The target is a YolD-like family protein from Paenibacillus.

Target sequence: MVSQIEKSKLDRPSLNETKYEEIIRTMGVAIFNELLVEVSIWSDYGLQKMIGKIPKVSPVTKQIQVENDKEYAWIGIEDIMDIILQ

Starting nanobody, numbered sequentially rather than by an antibody scheme: QVQLQESGGGLVQAGGSLRLTCALSERLSSNVIIGWFRQPPGKEREFVASLDLLTGTTHYTDSVKGRFTISRDNAENTLYLQMNSLKTEDTAVYYCAALPLFPREGVINDNYWGQGTQVTVSS

Computed backbone of the complex, before any changes:
Amino acid sequence: MVSQIEKSKLDRPSLNETKYEEIIRTMGVAIFNELLVEVSIWSDYGLQKMIGKIPKVSPVTKQIQVENDKEYAWIGIEDIMDIILQ
Amino acid sequence: QVQLQESGGGLVQAGGSLRLTCALSERLSSNVIIGWFRQPPGKEREFVASLDLLTGTTHYTDSVKGRFTISRDNAENTLYLQMNSLKTEDTAVYYCAALPLFPREGVINDNYWGQGTQVTVSS
């Protein structure tokens, strides 16, 4: 049975190779320089944004930790649709 | 892989200057960020300055802005940190570091690190 939840899911936007390369590069710059970023994160219910620094990475799970004064989140790199230096 | 070797550390009086050198074992591609970190006594290693080899953009931690200048010599395969107006709080082991910025399996590269050079600023 396809659940009502699945019927409400939004389609994931696709990223071209150029955008993916920009995200990876900007991520590295932000980590190395310890800079604040806005990360756009895909979820089943739409795009969410979080502002923070990236103090930790997990290469095994392919996740980054984004952290600010209020909270932190582990975010899958495949779920990152954009990253903008603040 | 690339090896980084720092030199030029030493003892200097407050208000003095020192120039650190990072010798690279090979030429780096342009899609690399390179820079300096430091570890003060009893503290964690912290970012100091960086140079993006593709864009030429530099960054500095706030406490060194206007006093430290990062630069490089492509012909010599060398990175420099000119440190002016030194303060006792600049005392630390200084490390050269490089991070490749190109996409790879795993997407998360790790820094290449030098072994460090001691800088001691006396009052």

Structures and outcomes alike were computed, not measured, with each effect judged by comparing predicted interfaces.

The first round made the substitution Ile34Leu in the binder's CDR1, where the isoleucine only grazed the target's Phe32. Applied to the starting design, it yielded a looser predicted binder. Leucine was just as marginal to Phe32, so the contacts did not explain the loss. The starting design remained the incumbent, the design to beat.

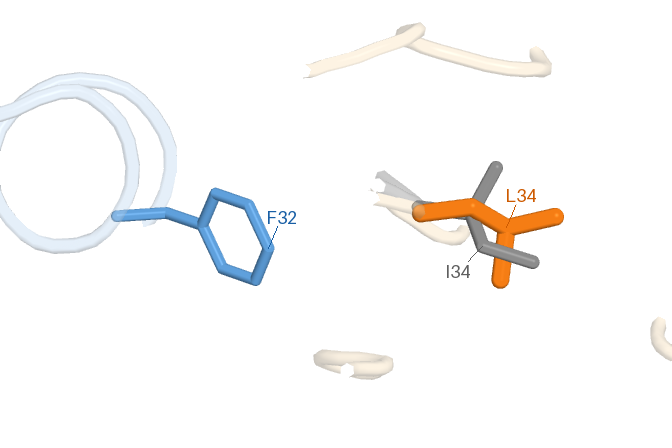
Ile34Leu beside the target's Phe32, with the old side chain in gray, the new one in orange and target residues in blue. Throughout, dashed lines are the polar contacts of just the one model drawn; only those that persist from model to model count as bonds in the text.

Round two tried Ala97Thr/Leu101Val in CDR3. Ala97 sat against the target's Phe32, and Leu101 lay across its Arg25, Gly28 and Val29. The pair was a large setback for predicted binding. Threonine kept the Phe32 contact, but valine touched the target's Ile24 instead of leucine's partners, and the binder's Asn31 lost its hydrogen bond to Arg25. Valine may have been too short to cover that stretch of helix, though either substitution could have been responsible.

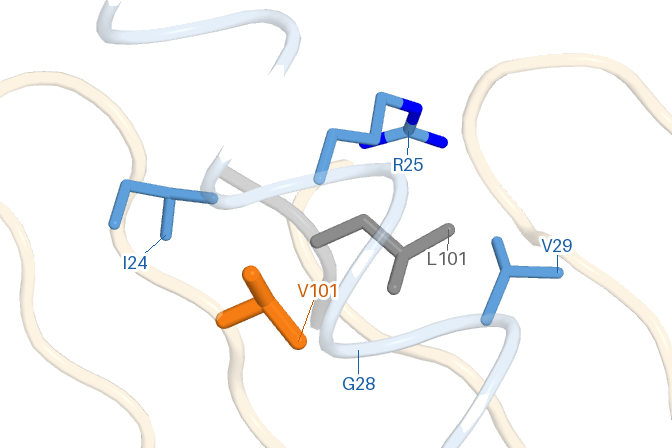
Leu101Val with the target's Ile24, Arg25, Gly28 and Val29.

Next came Asn31Asp/Asp52Thr. Both original residues engaged the target's Arg25, Asn31 through a hydrogen bond and Asp52, in CDR2, through a salt bridge. With both substitutions applied, contact with the target was expected to weaken sharply. The variant could not be placed reliably. A negative charge at position 31 apparently could not stand in for one at 52, although the two changes were not separated.

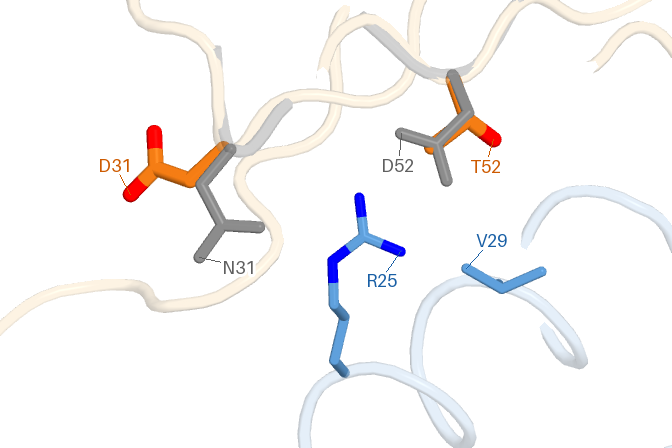
Asn31Asp/Asp52Thr, laid onto the incumbent's pose, near the target's Arg25 and Val29.

Round four changed that salt-bridging aspartate alone, with Asp52Tyr. This yielded a far looser predicted binder. Again, no trustworthy pose emerged. Tyrosine is bulky and uncharged, and the likely problem was that the target's Arg25 had lost its negative partner.

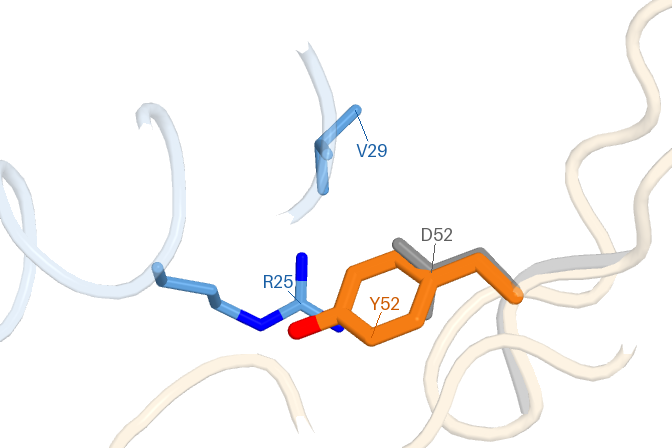
Asp52Tyr, laid onto the incumbent's pose, near the target's Arg25 and Val29.

Leu101His then replaced the leucine that covered the target's Arg25, Gly28 and Val29. Introduced into the incumbent, it was a severe setback for modelled binding. The position of the variant on the target was left uncertain. Together with the earlier valine, this suggested that the patch suits a flexible, nonpolar side chain with leucine's reach better than a polar ring or a shorter branch.

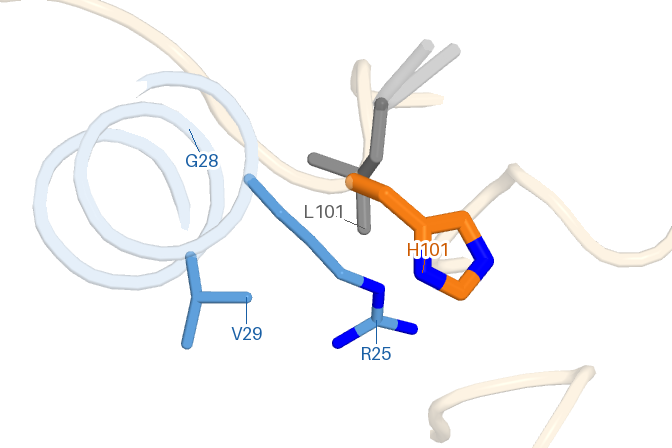
Leu101His, laid onto the incumbent's pose, with the target's Arg25, Gly28 and Val29.

Round six brought Ile33Val/Asn111Gln, changing a CDR1 residue and a CDR3 residue that both leaned on the target's Phe32. When these were applied, contact with the target was predicted to weaken. Both new side chains still reached Phe32, leaving no obvious explanation and no way to divide the blame.

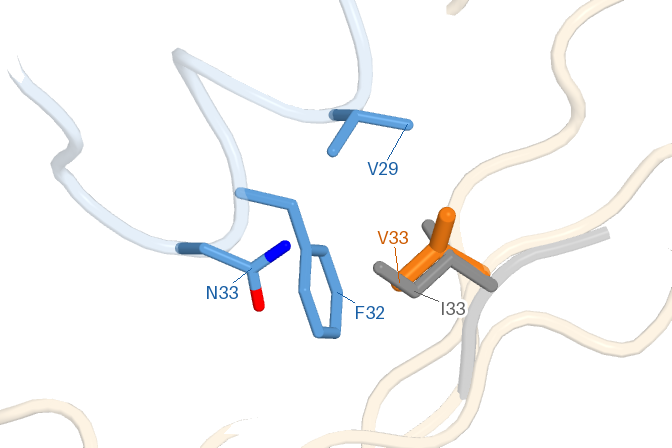
Ile33Val with the target's Val29, Phe32 and Asn33.

Ile108Pro/Asn111Met followed, both in CDR3. Ile108 had rested on the target's Val57 and Ile77, and Asn111 on its Phe32. The pair yielded a tighter predicted binder and became the incumbent. Pro108 settled against the target's Met27 and Gly28, while Met111 stayed on Phe32. Nearby, the binder's Val107 picked up the target's Val57 and Lys62, and its Asn109 reached the target's Pro59. Proline may have reshaped the loop, and methionine is a plausible nonpolar partner for an aromatic ring, but neither could be credited alone.

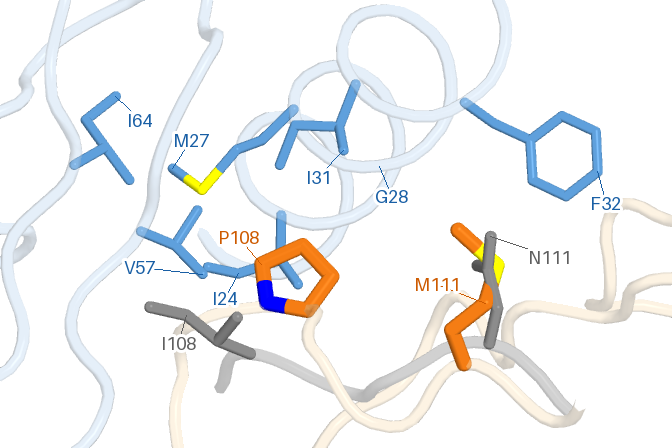
Ile108Pro/Asn111Met with target residues including Met27, Gly28, Phe32 and Val57.

Round eight tested Ile34Gly/Leu54Phe on this new incumbent. Ile34 just brushed the target's Phe32, and Leu54, in CDR2, lay against its Arg25. The combination was a major setback for computed binding. Each position kept its contact, but the binder's Phe47 and His59 slipped off the target's Glu34 and Leu35, respectively. Since leucine had also fared poorly at position 34, the isoleucine may support the nanobody's own structure, though the larger ring at 54 could have contributed too.

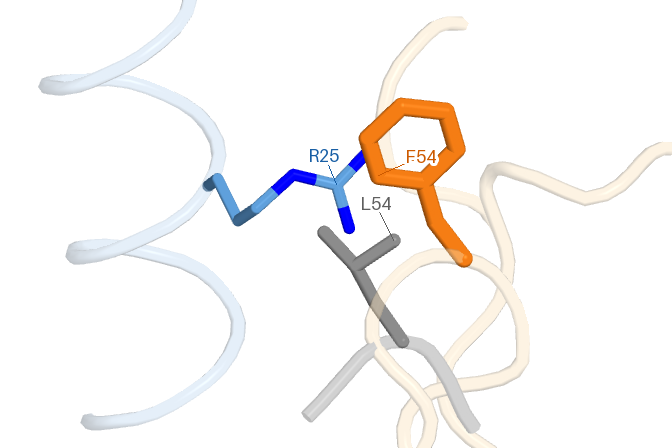
Leu54Phe against the target's Arg25.

Then came Asn31Trp/Phe102Tyr. Asn31 hydrogen-bonded to the target's Arg25, whereas Phe102, in CDR3, had no consistent partner. With these in place, contact with the target was expected to weaken greatly. Tryptophan traded the hydrogen bond for contact with the target's Glu21, and tyrosine remained unengaged. The binder's Leu101 and Pro108 both left the target's Gly28, hinting that one or both substitutions had shifted CDR3 on the helix.

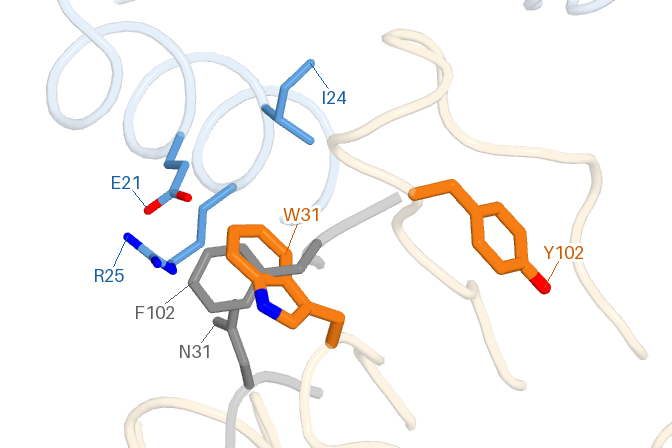
Asn31Trp/Phe102Tyr with the target's Glu21, Ile24 and Arg25.

In round ten, Asp52Ile put a hydrophobic side chain in place of the aspartate paired with the target's Arg25. It yielded a much looser predicted binder. Isoleucine found the target's Val29, but the salt bridge was gone, as was the hydrogen bond from the binder's Asn31 to Arg25. Threonine, tyrosine and isoleucine differ widely in shape, so the charge they all lack was the simplest explanation for their results.

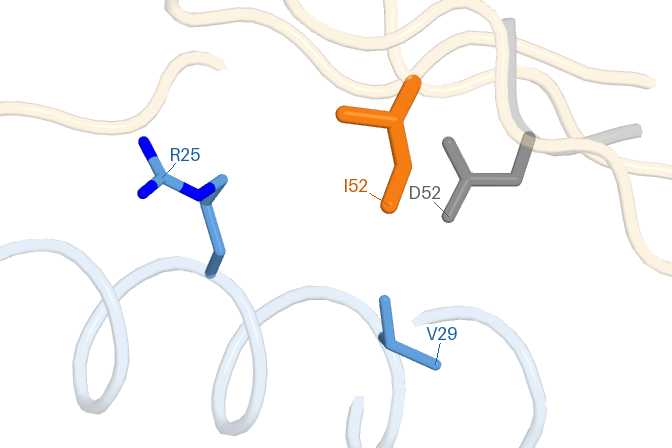
Asp52Ile with the target's Arg25 and Val29.

Gly106Pro altered a CDR3 glycine that skimmed the target's Tyr20, Ile24 and Ile77. Introduced into the incumbent, it was a setback for predicted binding. Proline touched the same residues just as lightly, but the binder's neighboring Val107 came away from the target's Val57, Lys62 and Ile77. Glycine can adopt backbone angles that proline cannot, and the loop may have needed them to seat the next residue.

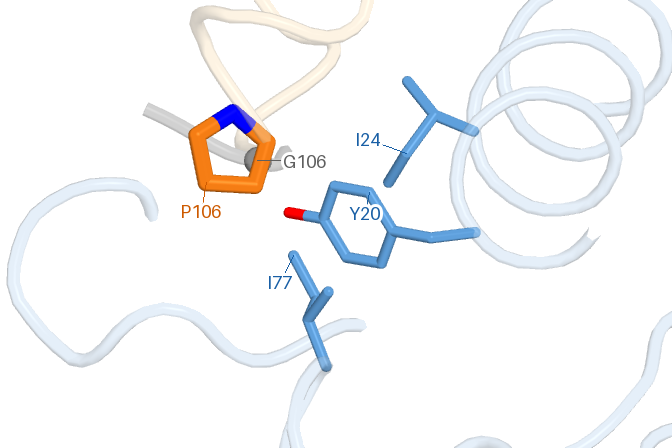
Gly106Pro near the target's Tyr20, Ile24 and Ile77.

Round twelve made Ser50Met in CDR2, where the serine touched the target's Phe32 and hydrogen-bonded to its Asn33. When this was applied, modelled contact with the target weakened substantially. Methionine touched both residues but gave up the hydrogen bond, and the binder's Phe47 and His59 again lost the target's Glu34 and Leu35. The site seemed to need a small hydroxyl side chain, with extra bulk nudging the surrounding surface out of place.

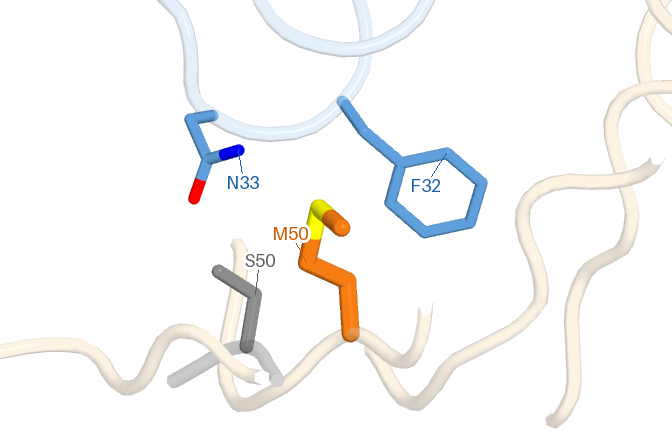
Ser50Met with the target's Phe32 and Asn33.

Gly35Lys/Met111Phe came next. The binder's Gly35 was at the very edge of contact with the target's Phe32, and Met111 rested against the same ring. The pair yielded a far looser computed binder. No dependable pose was found. A long, charged lysine or a rigid phenylalanine could each have crowded Phe32, and this round could not tell them apart.

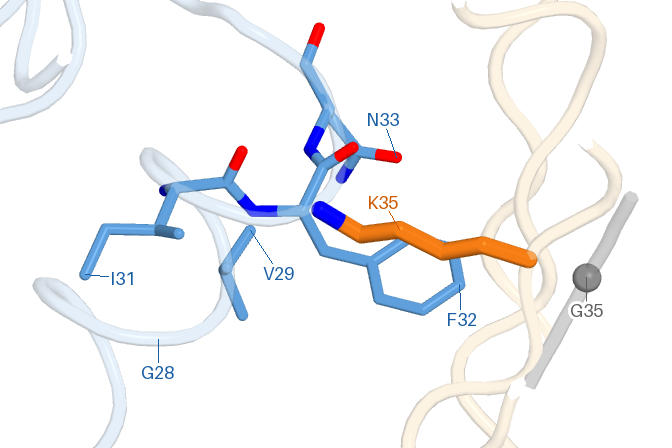
Gly35Lys, laid onto the incumbent's pose, near target residues including Ile31, Phe32 and Asn33.

Round fourteen tried Pro108Lys, replacing the proline that sat on the target's Met27 and Gly28. It was a setback for predicted binding. Lysine made no lasting contact, and the binder's Val107 lost the target's Lys62. Isoleucine and proline had each found nonpolar partners from this position, so a flexible, charged side chain was probably a poor match for the surface.

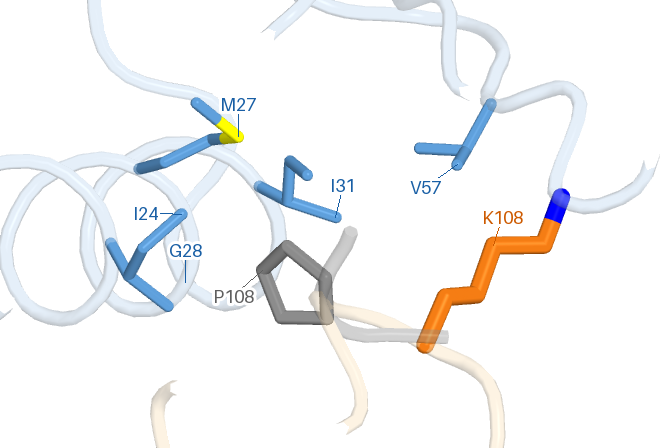
Pro108Lys with target residues including Ile24, Met27 and Gly28.

Asn31Asp/Ser50Tyr changed two hydrogen-bonding residues, Asn31 with its link to the target's Arg25, and Ser50, which bonded to the target's Asn33 and touched its Phe32. With both applied, contact with the target was expected to weaken markedly. Asp31 did form a salt bridge with Arg25, and Tyr50 spread over the target's Val29, Phe32 and Asn33. Yet the serine's hydrogen bond vanished, along with the contacts to the target's Glu34 and Leu35. The echo of Ser50Met pointed to bulk at position 50, without clearing Asp31.

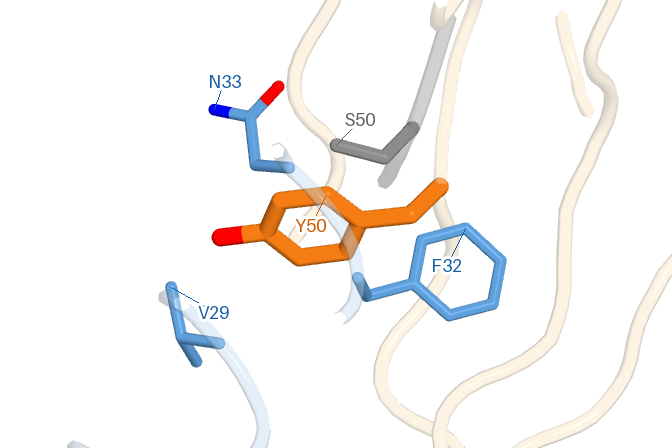
Ser50Tyr with the target's Val29, Phe32 and Asn33.

Round sixteen made Val107Pro in CDR3, where valine contacted the target's Val57, Lys62 and Ile77. This yielded a tighter predicted binder, which took over as the incumbent. Proline kept those partners and added the target's Pro59 and Ile64. The binder's Arg104 gained a backbone hydrogen bond to the target's Tyr20, and its Glu105 formed a salt bridge with Lys62. The compact ring probably suited this largely nonpolar patch while holding the loop in a shape that brought its neighbors into play.

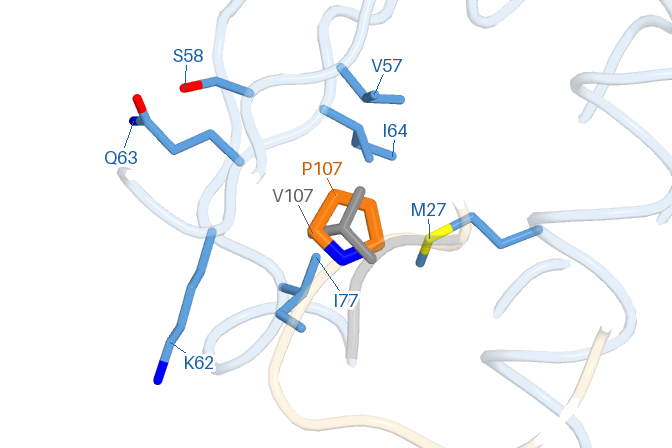
Val107Pro with target residues including Val57, Lys62, Ile64 and Ile77.

Leu54Tyr/Pro103Leu was then tried on that design. Leu54 lay against the target's Arg25, and Pro103, in CDR3, against its Glu21. The pair was a large setback for modelled binding. Tyrosine stayed on Arg25, but Leu103 had no stable contact, and the backbone hydrogen bond from the binder's Arg104 to the target's Tyr20 disappeared. Removing the proline may have loosened the loop, though an aromatic residue at 54 had also featured in an earlier large loss.

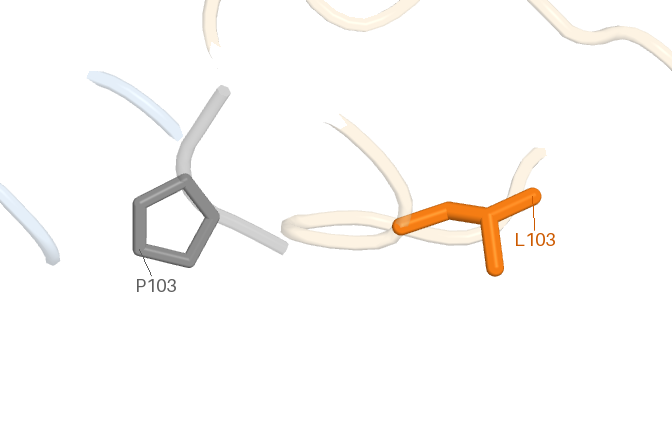
Pro103Leu, with the incumbent laid onto the variant's pose and no target residue close enough to be drawn.

Round eighteen tested Pro100Lys/Asn109Phe, both in CDR3. Pro100 had no regular contact with the target, while Asn109 touched the target's Pro59. When these were applied, contact with the target was predicted to weaken steeply. Lysine remained unengaged, and phenylalanine lay against the target's Met27 and Ile31. The binder's Arg104 lost its bond to Tyr20, and its Glu105 lost the salt bridge to Lys62. Either substitution could have rearranged the loop, at a cost the new hydrophobic contacts apparently did not repay.

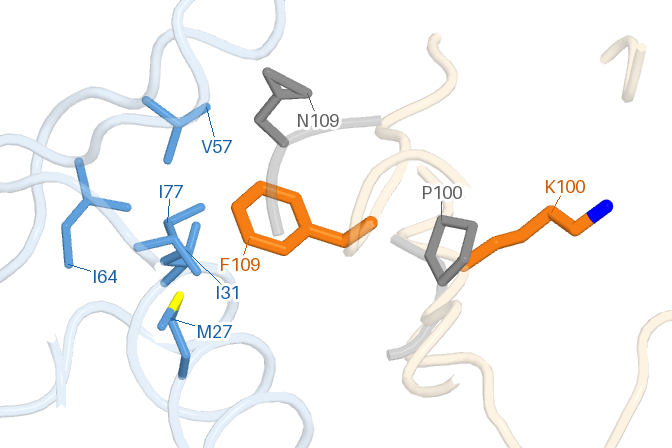
Pro100Lys/Asn109Phe, with the incumbent laid onto the variant's pose, near target residues including Met27, Ile31 and Val57.

The best design overall came from round sixteen and carried Val107Pro/Ile108Pro/Asn111Met. Its interface was modelled with confidence, and it was predicted to bind far better than the starting nanobody.

Final sequence: QVQLQESGGGLVQAGGSLRLTCALSERLSSNVIIGWFRQPPGKEREFVASLDLLTGTTHYTDSVKGRFTISRDNAENTLYLQMNSLKTEDTAVYYCAALPLFPREGPPNDMYWGQGTQVTVSS

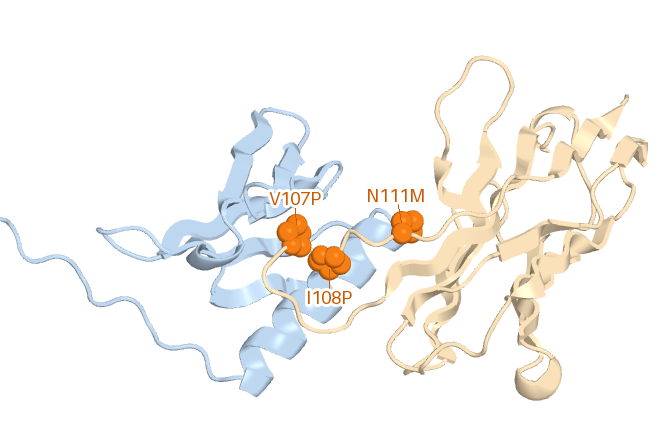
The final complex, with the target in pale blue, the binder in pale orange and the side chains that differ from the start as orange spheres.

For this target, the predictions favored a close, mostly nonpolar enclosure of its Phe32, built from the binder's Ile33, Phe37, Phe47, Ala97, Leu99 and Met111. Beside it, they favored a small serine at binder position 50, joining His59 in hydrogen bonding to the target's Asn33. The target's Arg25 called for a negative charge at binder position 52, with leucines at 54 and 101 lying alongside.

In CDR3, the predictions favored glycine at 106 followed by two prolines, Pro107 on the target's patch around Val57, Ile64 and Ile77, and Pro108 on the helix at Met27 and Gly28. That arrangement came with polar links from the binder's Arg104 and Glu105 to the target's Tyr20 and Lys62.

The predictions argued against neutralizing binder position 52, enlarging 50, putting histidine at 101 or lysine at 108, and stiffening 106 with proline. Ile34 was best left alone despite its faint contact. Replacing Pro100 or Pro103, or adding aromatic bulk at 31, 54 or 109, also looked risky, though those were tried only in pairs. New contacts were not enough in themselves, and the predictions favored those that left the existing anchors on the target's Arg25, Phe32 and Asn33 in place.